# Editing a minibinder against dihydrofolate reductase

The target was a bacterial dihydrofolate reductase.

Target sequence: MVLSFIVAASENNAIGVHNELPWRLPEDLKFFKRTTLGKPVIMGRRTFESLGKPLPGRLNVVLSQSGNITLPEGVLLFDSLAESIERVEEEDVAEAFIIGGGKIFELAMPYVDRMYITRVHTTINNADAFFPSIDHSHWKLVWEEKHTHDDKHEYDYTFQQFERIEL

Starting binder sequence: MKSFDDMTLAEIYEYVSSVPVKKSPRLRRIKLMILDILAGPKRDSPSSRKRLKKFFEKAVKLAEEAQ

This is the structural model for those sequences.
């Protein structure tokens, strides 16, 4: 199984302000949906709470150290990233996604094989959640697609795909 | 190979370090999970031993399937 990040991050790696996205990018939301649909998604508790409801058509897996959380039917709970990854391996899928937040991305960086990054071409000065810095000696950009702002998109953005460099 | 229950942490480390992970993302991750437990301050605890057994047995199975 390939384990992937999927994230939208600003030029300064901002991914959130007070548990919300700092932008509204409808085409990024469509990209996220078509890329993850039918596949397992692993996330931290705060990211799950910000969704308001489980992502439809996907196995939702939530990471939390608190064992006293009530989750909707069909949502899995783990207190170990390693155990959650091995649980999604049992789904016999080609790819699974880690969707945030910042602490989960940082913890999971050694384990992922691929990153889907939407680079949002702005700086967010009041962010409280961040994507970790990318070590480009370990990661190769293999694809990108540039998009300009429009009447529905406040910022220019670029879809990027990175693959782990095998050493 | 001797049973996991009879292996020392050093023997577990040596086996895992020798396992080739080429073109096996799952085996690469399991190797990292085992090495992370072995590097941790609670590596001798019964709970860590149980986790090591689970991951080690998966690593052996995946290594055999890759041959």
């Amino acid at each position: 199984m390939v384990l992937s990040f999927i994230v939208a991050a600003s030029e300064n790696n901002a991914i959130g302000v007070h548990n919300e996205l700092p932008w509204r990018l409808p085409e990024d939301l469509k990209f996220f949906k078509r890329t993850t649909l039918g596949k397992p998604v692993i996330m931290g508790r705060r990211t799950f709470e910000s969704l308001g409801k489980p992502l439809p058509g996907r196995l939702n897996v939530v990471l939390s150290q608190s064992g006293n959380i009530t989750l909707p039917e069909g949502v899995l709970l783990f207190d170990s990233l390693a155990e959650s990854i091995e649980r999604v391996e049992e789904e016999d899928v080609a790819e699974a996604f880690i969707i945030g937040g910042g602490k989960i991305f940082e913890l999971a960086m050694p384990y992922v094989d691929r990153m889907y990054i939407t680079r949002v071409h702005t700086t967010i000065n009041n962010a409280d959640a961040f994507f970790p810095s990318i070590d480009h000696s370990h990661w190769k950009l293999v694809w990108e697609e540039k998009h300009t702002h429009d009447d529905k998109h406040e910022y220019d953005y670029t879809f990027q795909q990175f693959e782990r460099i095998e050493l | 190979m001797k049973s996991f229950d009879d292996m020392t942490l050093a023997e577990i480390y040596e086996y895992v370090s020798s396992v080739p992970v080429k073109k096996s993302p799952r085996l690469r991750r399991i190797k990292l999970m085992i090495l992370d437990i072995l590097a941790g301050p609670k590596r001798d605890s019964p709970s860590s031993r149980k986790r090591l057994k689970k991951f080690f047995e998966k690593a052996v199975k995946l290594a055999e399937e890759a041959q």

All structures and outcomes described here were predicted by computation, and none was measured in an experiment.

## R28K

Predicted affinity for the target decreased after R28K, with the starting design as the reference. In binder helix 2, R28 had hydrogen-bonded to the backbone of target P110, Y111 and V112, formed a salt bridge with D113 and packed against R164. Lysine kept only the unfavorable proximity to the positive R164, although binder F55 gained contact with target A82. Charge alone was apparently insufficient here, perhaps because arginine's broad guanidinium group can reach several acceptors at once.

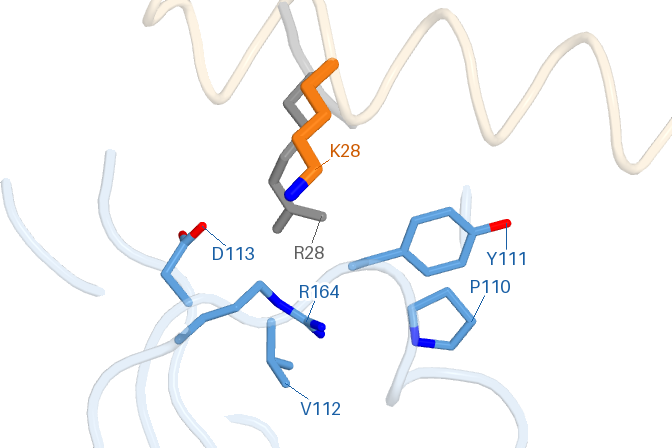
R28K beside target P110, Y111, V112, D113 and R164, with the old side chain in gray, the new one in orange and target residues in blue. Only one of the repeated predictions is pictured each time, with dashes for its possible hydrogen bonds; only those that persist from model to model count as bonds in the text.

## M33F

Basically, M33F pushed predicted binding upward. This helix 2 position packed against target A82, I85 and Y111 both before and after the edit, and binder D36 gained a hydrogen bond to Y111. A rigid aromatic ring may fill this largely hydrophobic patch better than a flexible methionine. The variant became the reference.

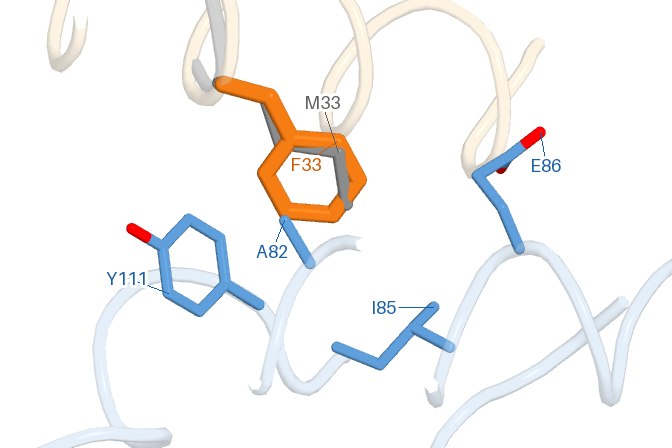
M33F with target A82, I85, E86 and Y111.

## R28A

The predicted binding outlook for R28A was likely negative. Alanine touched target Y111 but gave up arginine's backbone hydrogen bonds and its salt bridge to D113. The binder shifted: its K23 met target L167 and its P25 met Y111 and V112, while its R26 and I30 lost their contacts on the target's acidic helix. As with lysine, the result suggested that arginine's polar network mattered. The edit was dropped.

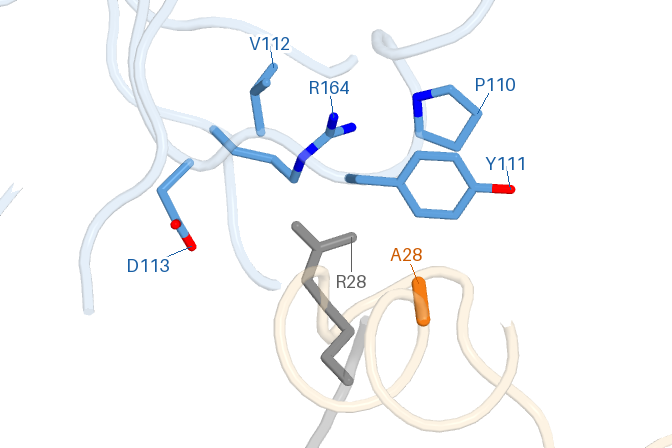
R28A with target P110, Y111, V112, D113 and R164.

## S47K

Checked in silico, S47K looked like a wash. The serine in binder helix 3 had no stable contact with the target, whereas lysine reached target loop residue D79 to form a salt bridge. Binder F55 also picked up packing against target E86. An exposed ion pair competes with water, which may explain the lack of benefit. The reference stayed the same.

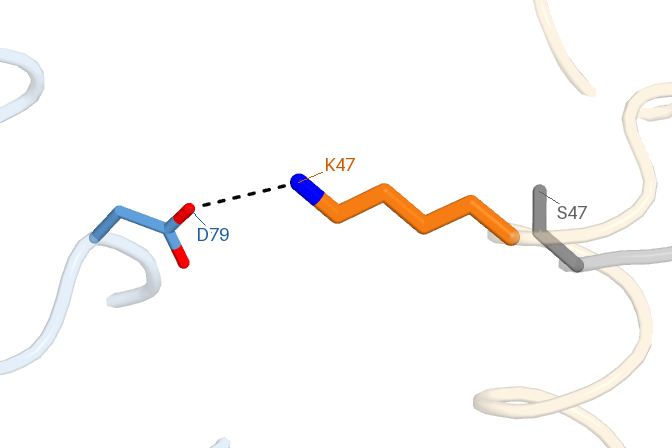
S47K with target D79.

## R29P

Predicted affinity fell sharply after R29P. In helix 2, R29 had hydrogen-bonded to the backbone of target M1, packed against L3 and Y111, and formed salt bridges with E89 and D113. The variant could not be placed on the target with confidence. Proline cannot supply those polar interactions and also tends to break helices, so either effect could have contributed. The edit was discarded.

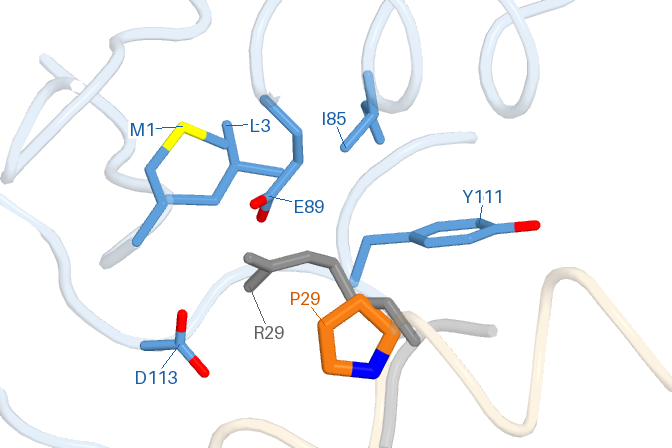
R29P with target M1, L3, I85, E89, Y111 and D113.

## F55Y

F55Y moved predicted binding essentially nowhere. In helix 3, phenylalanine had packed against target A82, while tyrosine instead made a hydrogen bond to target E83. The added hydroxyl suited the acidic neighbor, but trading a nonpolar contact for a polar one seemed to come out even. The reference kept F55.

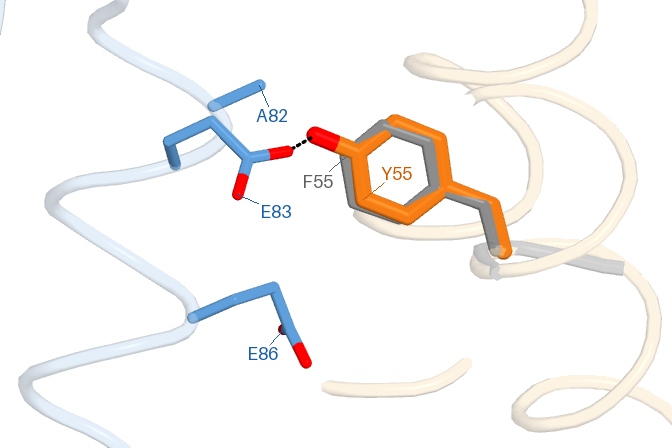
F55Y with target A82, E83 and E86.

## F33R+K58I

For F33R+K58I, the predicted binding outlook was strongly negative. Binder F33 had covered target A82, I85 and Y111, and K58 in helix 3 had paired with target E86. No reliable bound arrangement emerged for the variant. One edit put a charge at a hydrophobic patch and the other removed a charge facing an acid. Both were plausible liabilities, but their effects could not be separated, and neither was kept.

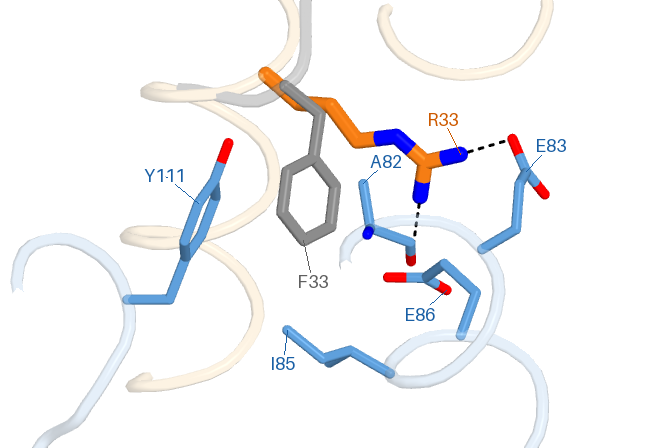
The F33R edit with target A82, E83, I85, E86 and Y111.

## R26K+R28K

In silico, R26K+R28K looked like a major downgrade. At position 26 in helix 2, lysine still packed against target E89 but lost arginine's salt bridge to E86. K28 made no lasting contact, abandoning the target's P110–D113 stretch. Binder D36 also lost its hydrogen bond to target Y111, though F55 gained packing on E86.

The net charge was unchanged, which pointed to arginine's reach and hydrogen-bonding geometry. R28K had been unfavorable alone on an earlier reference, but the share due to R26K remained uncertain. Both arginines were retained.

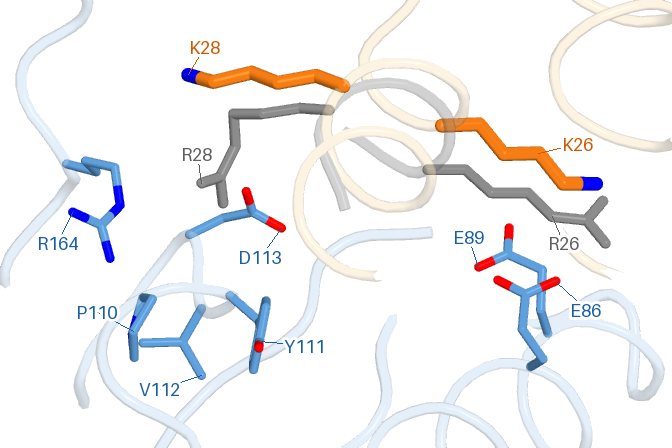
R26K+R28K with target E86, E89, P110, Y111, V112, D113 and R164.

## R29Y

Relative to the reference, R29Y greatly decreased predicted affinity. Its position on the target was too uncertain to read contacts from. Tyrosine is far more compatible with a helix than proline, yet it too cannot reproduce arginine's salt bridges to target E89 and D113. Together, the two variants suggested that the site favors a long, positive side chain that can also lie against target L3 and Y111. R29 stayed.

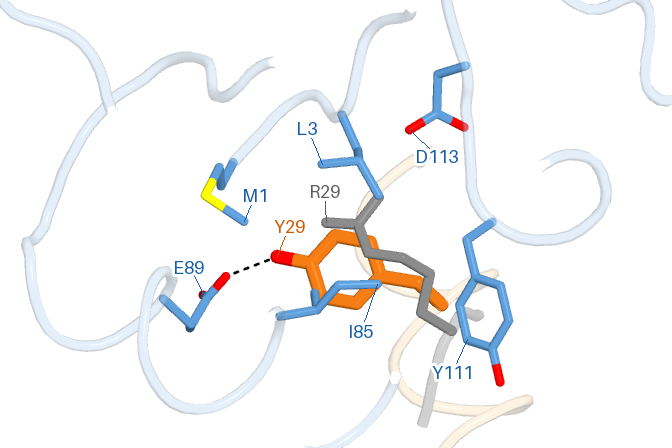
R29Y with target M1, L3, I85, E89, Y111 and D113.

## K54R

K54R left predicted binding about where it was. Lysine and arginine at this helix 3 position each formed a salt bridge with target E83. Unlike position 28, this one appeared indifferent to which of the two supplied the charge. The edit was not carried forward.

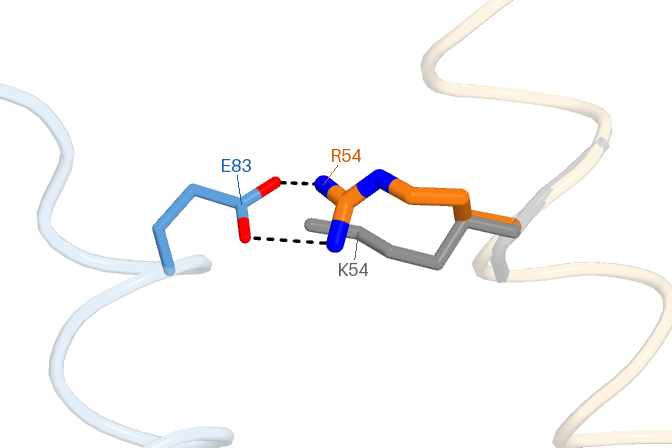
K54R with target E83.

## L32N+F33L

The binding forecast for L32N+F33L was strongly unfavorable. In the reference, binder L32 rested on target Y111, and its helix 2 neighbor F33 packed against A82, I85 and Y111. The variant had no dependable docking position. A polar asparagine and a smaller leucine probably weakened the hydrophobic cover around Y111, although neither edit was tested alone. The pair was dropped.

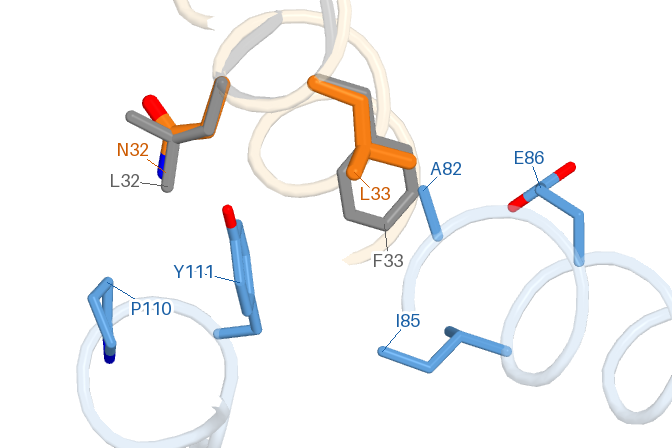
L32N+F33L laid onto the earlier design's pose, with target A82, I85, E86, P110 and Y111.

## I30L+K50R

Checked computationally, I30L+K50R looked like a binder upgrade. Leucine at position 30 in helix 2 packed against target E86, as isoleucine had. Position 50 in helix 3 made no persistent target contact as either lysine or arginine. Elsewhere, binder F55 gained packing against E86.

That contact had also appeared in variants that did not improve, so it did not explain the result well. Leucine's greater preference for helices may have helped, but neither edit could be credited separately. Both entered the reference.

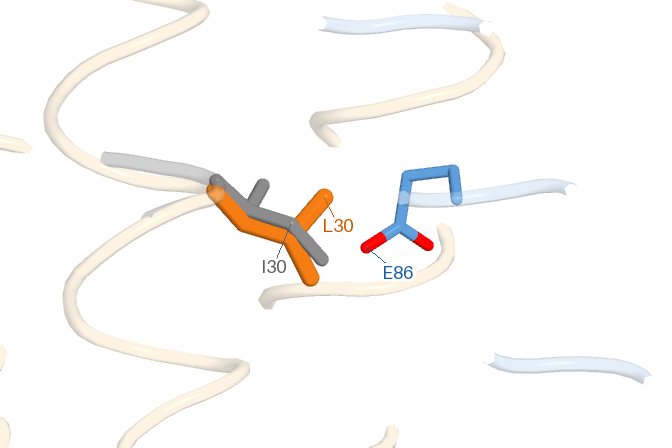
The I30L edit with target E86.

## R26Y+F55L

R26Y+F55L drove predicted binding steeply downward. Y26 packed against target E86 and E89 and hydrogen-bonded to E86, but the salt bridge was gone. L55 kept phenylalanine's contact with target E86 while losing A82. Binder L30 also lost E86, whereas binder R28 and R51 gained packing against target R164 and E83, respectively.

Both variants that replaced R26 had lost its salt bridge and fared much worse, consistent with a role for that ion pair, but each included another edit. The reference was unchanged.

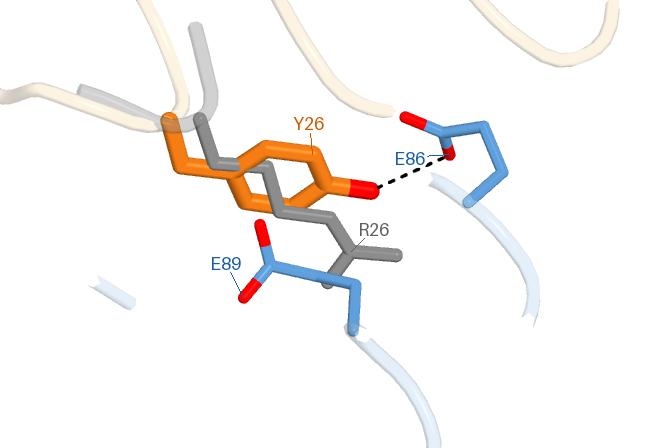
The R26Y edit with target E86 and E89.

## D36H

The predicted outlook for D36H was likely neutral. Aspartate in helix 2 had hydrogen-bonded to target Y111, which histidine only grazed. Meanwhile, binder K54 regained a salt bridge with target E83. Either the hydrogen bond contributed little or the ion pair offset its loss. D36 was retained.

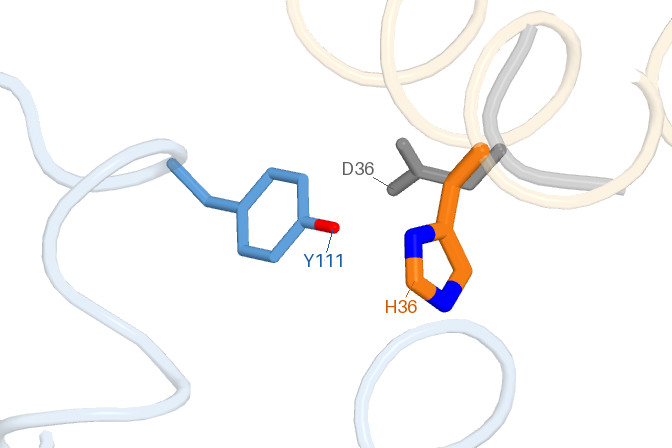
D36H with target Y111.

## A59F

In the computed comparison, A59F looked like an upgrade. Neither alanine nor phenylalanine at this helix 3 position made sustained contact with the target. Binder R51 gained packing against target E83, while binder R28 lost its hydrogen bond to the backbone of target V112. These changes did not clearly explain the gain. The larger side chain may have altered packing within the binder and so adjusted how its helices met the target. This variant became the reference.

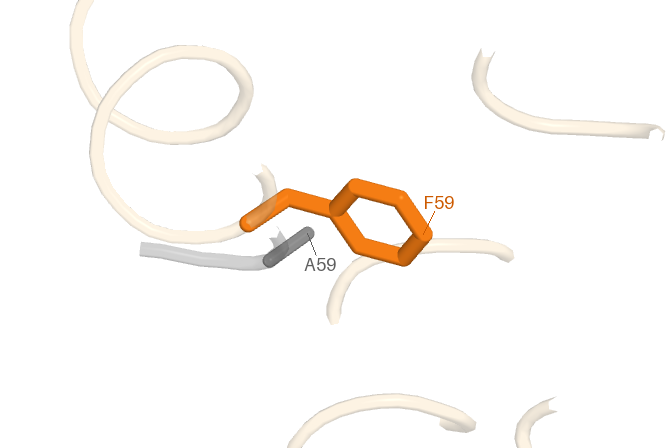
A59F, with no target residue close enough to be drawn.

## E14A+A66L

Predicted affinity was maintained after E14A+A66L. Position 14 in helix 1 and position 66 at the end of helix 3 had no regular contact with the target before or after. Removing a charge and adding a larger nonpolar group outside the interface made no evident net difference, and neither edit was adopted.

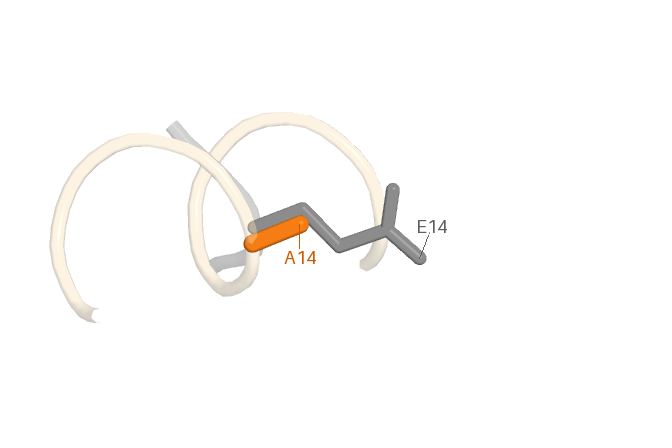
The E14A edit, with no target residue near enough to show.

## E14A

On its own, E14A pushed predicted binding neither up nor down. The helix 1 position again stayed out of the interface. This suggested that the previous variant had not concealed opposing effects of E14A and A66L. The reference kept E14.

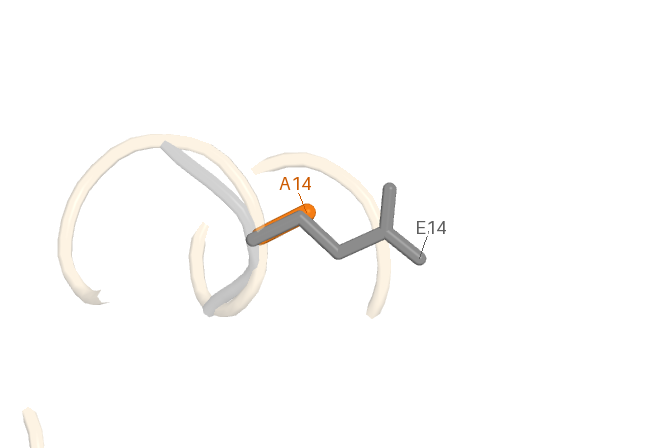
E14A, with no target residue within drawing range.

## D36H on the reference containing F59

The predicted outlook for D36H was again likely neutral. Histidine once more exchanged the hydrogen bond to target Y111 for a marginal contact, this time with no new salt bridge elsewhere. That favored the interpretation that the D36 hydrogen bond was dispensable. The edit was not kept.

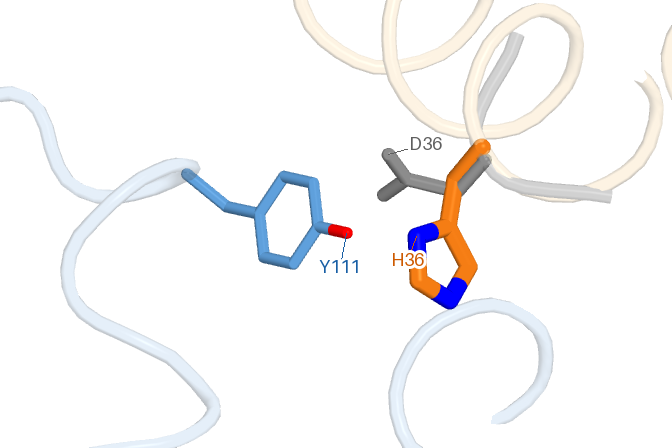
D36H with target Y111.

## The final design and what the target favors

The best design overall carried I30L, M33F, K50R and A59F. It was predicted to bind far better than the starting design, with a confidently modelled interface.

Final binder sequence: MKSFDDMTLAEIYEYVSSVPVKKSPRLRRLKLFILDILAGPKRDSPSSRRRLKKFFEKFVKLAEEAQ

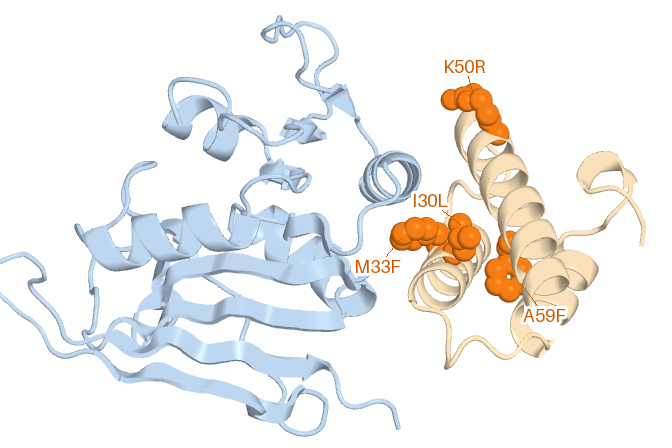
The final complex, with the target in pale blue, the binder in pale orange and side chains that differ from the start as orange spheres.

The predictions favored a hydrophobic center bordered by positive side chains, with binder helix 2 carrying much of the interface. They favored arginine at position 28, to reach target D113 and the backbone of P110 and Y111, and at position 29, to join target E89, D113 and the M1 backbone while packing against L3 and Y111. Phenylalanine was preferred to methionine at position 33, over target A82, I85 and Y111, with binder L32 also resting on Y111.

The target's acidic face was matched by basic binder residues: R26 paired with target E86, R51 with D79 and E83, and K58 with E86 and E90. Binder L30 packed against E86 and F55 against A82, E83 and E86. Tyrosine at 55, arginine at 54 and histidine at 36 were tolerated, while an extra salt bridge from position 47 brought no predicted gain. F59 was favored despite lying outside the contact surface.

The predictions argued against replacing R28, even with lysine, and against proline or tyrosine at 29. With less certainty, because those edits came in pairs, they also argued against giving up the salt bridges from R26 and K58, shrinking the aromatic residues at 33 and 55, or putting polar or charged side chains at 32 and 33.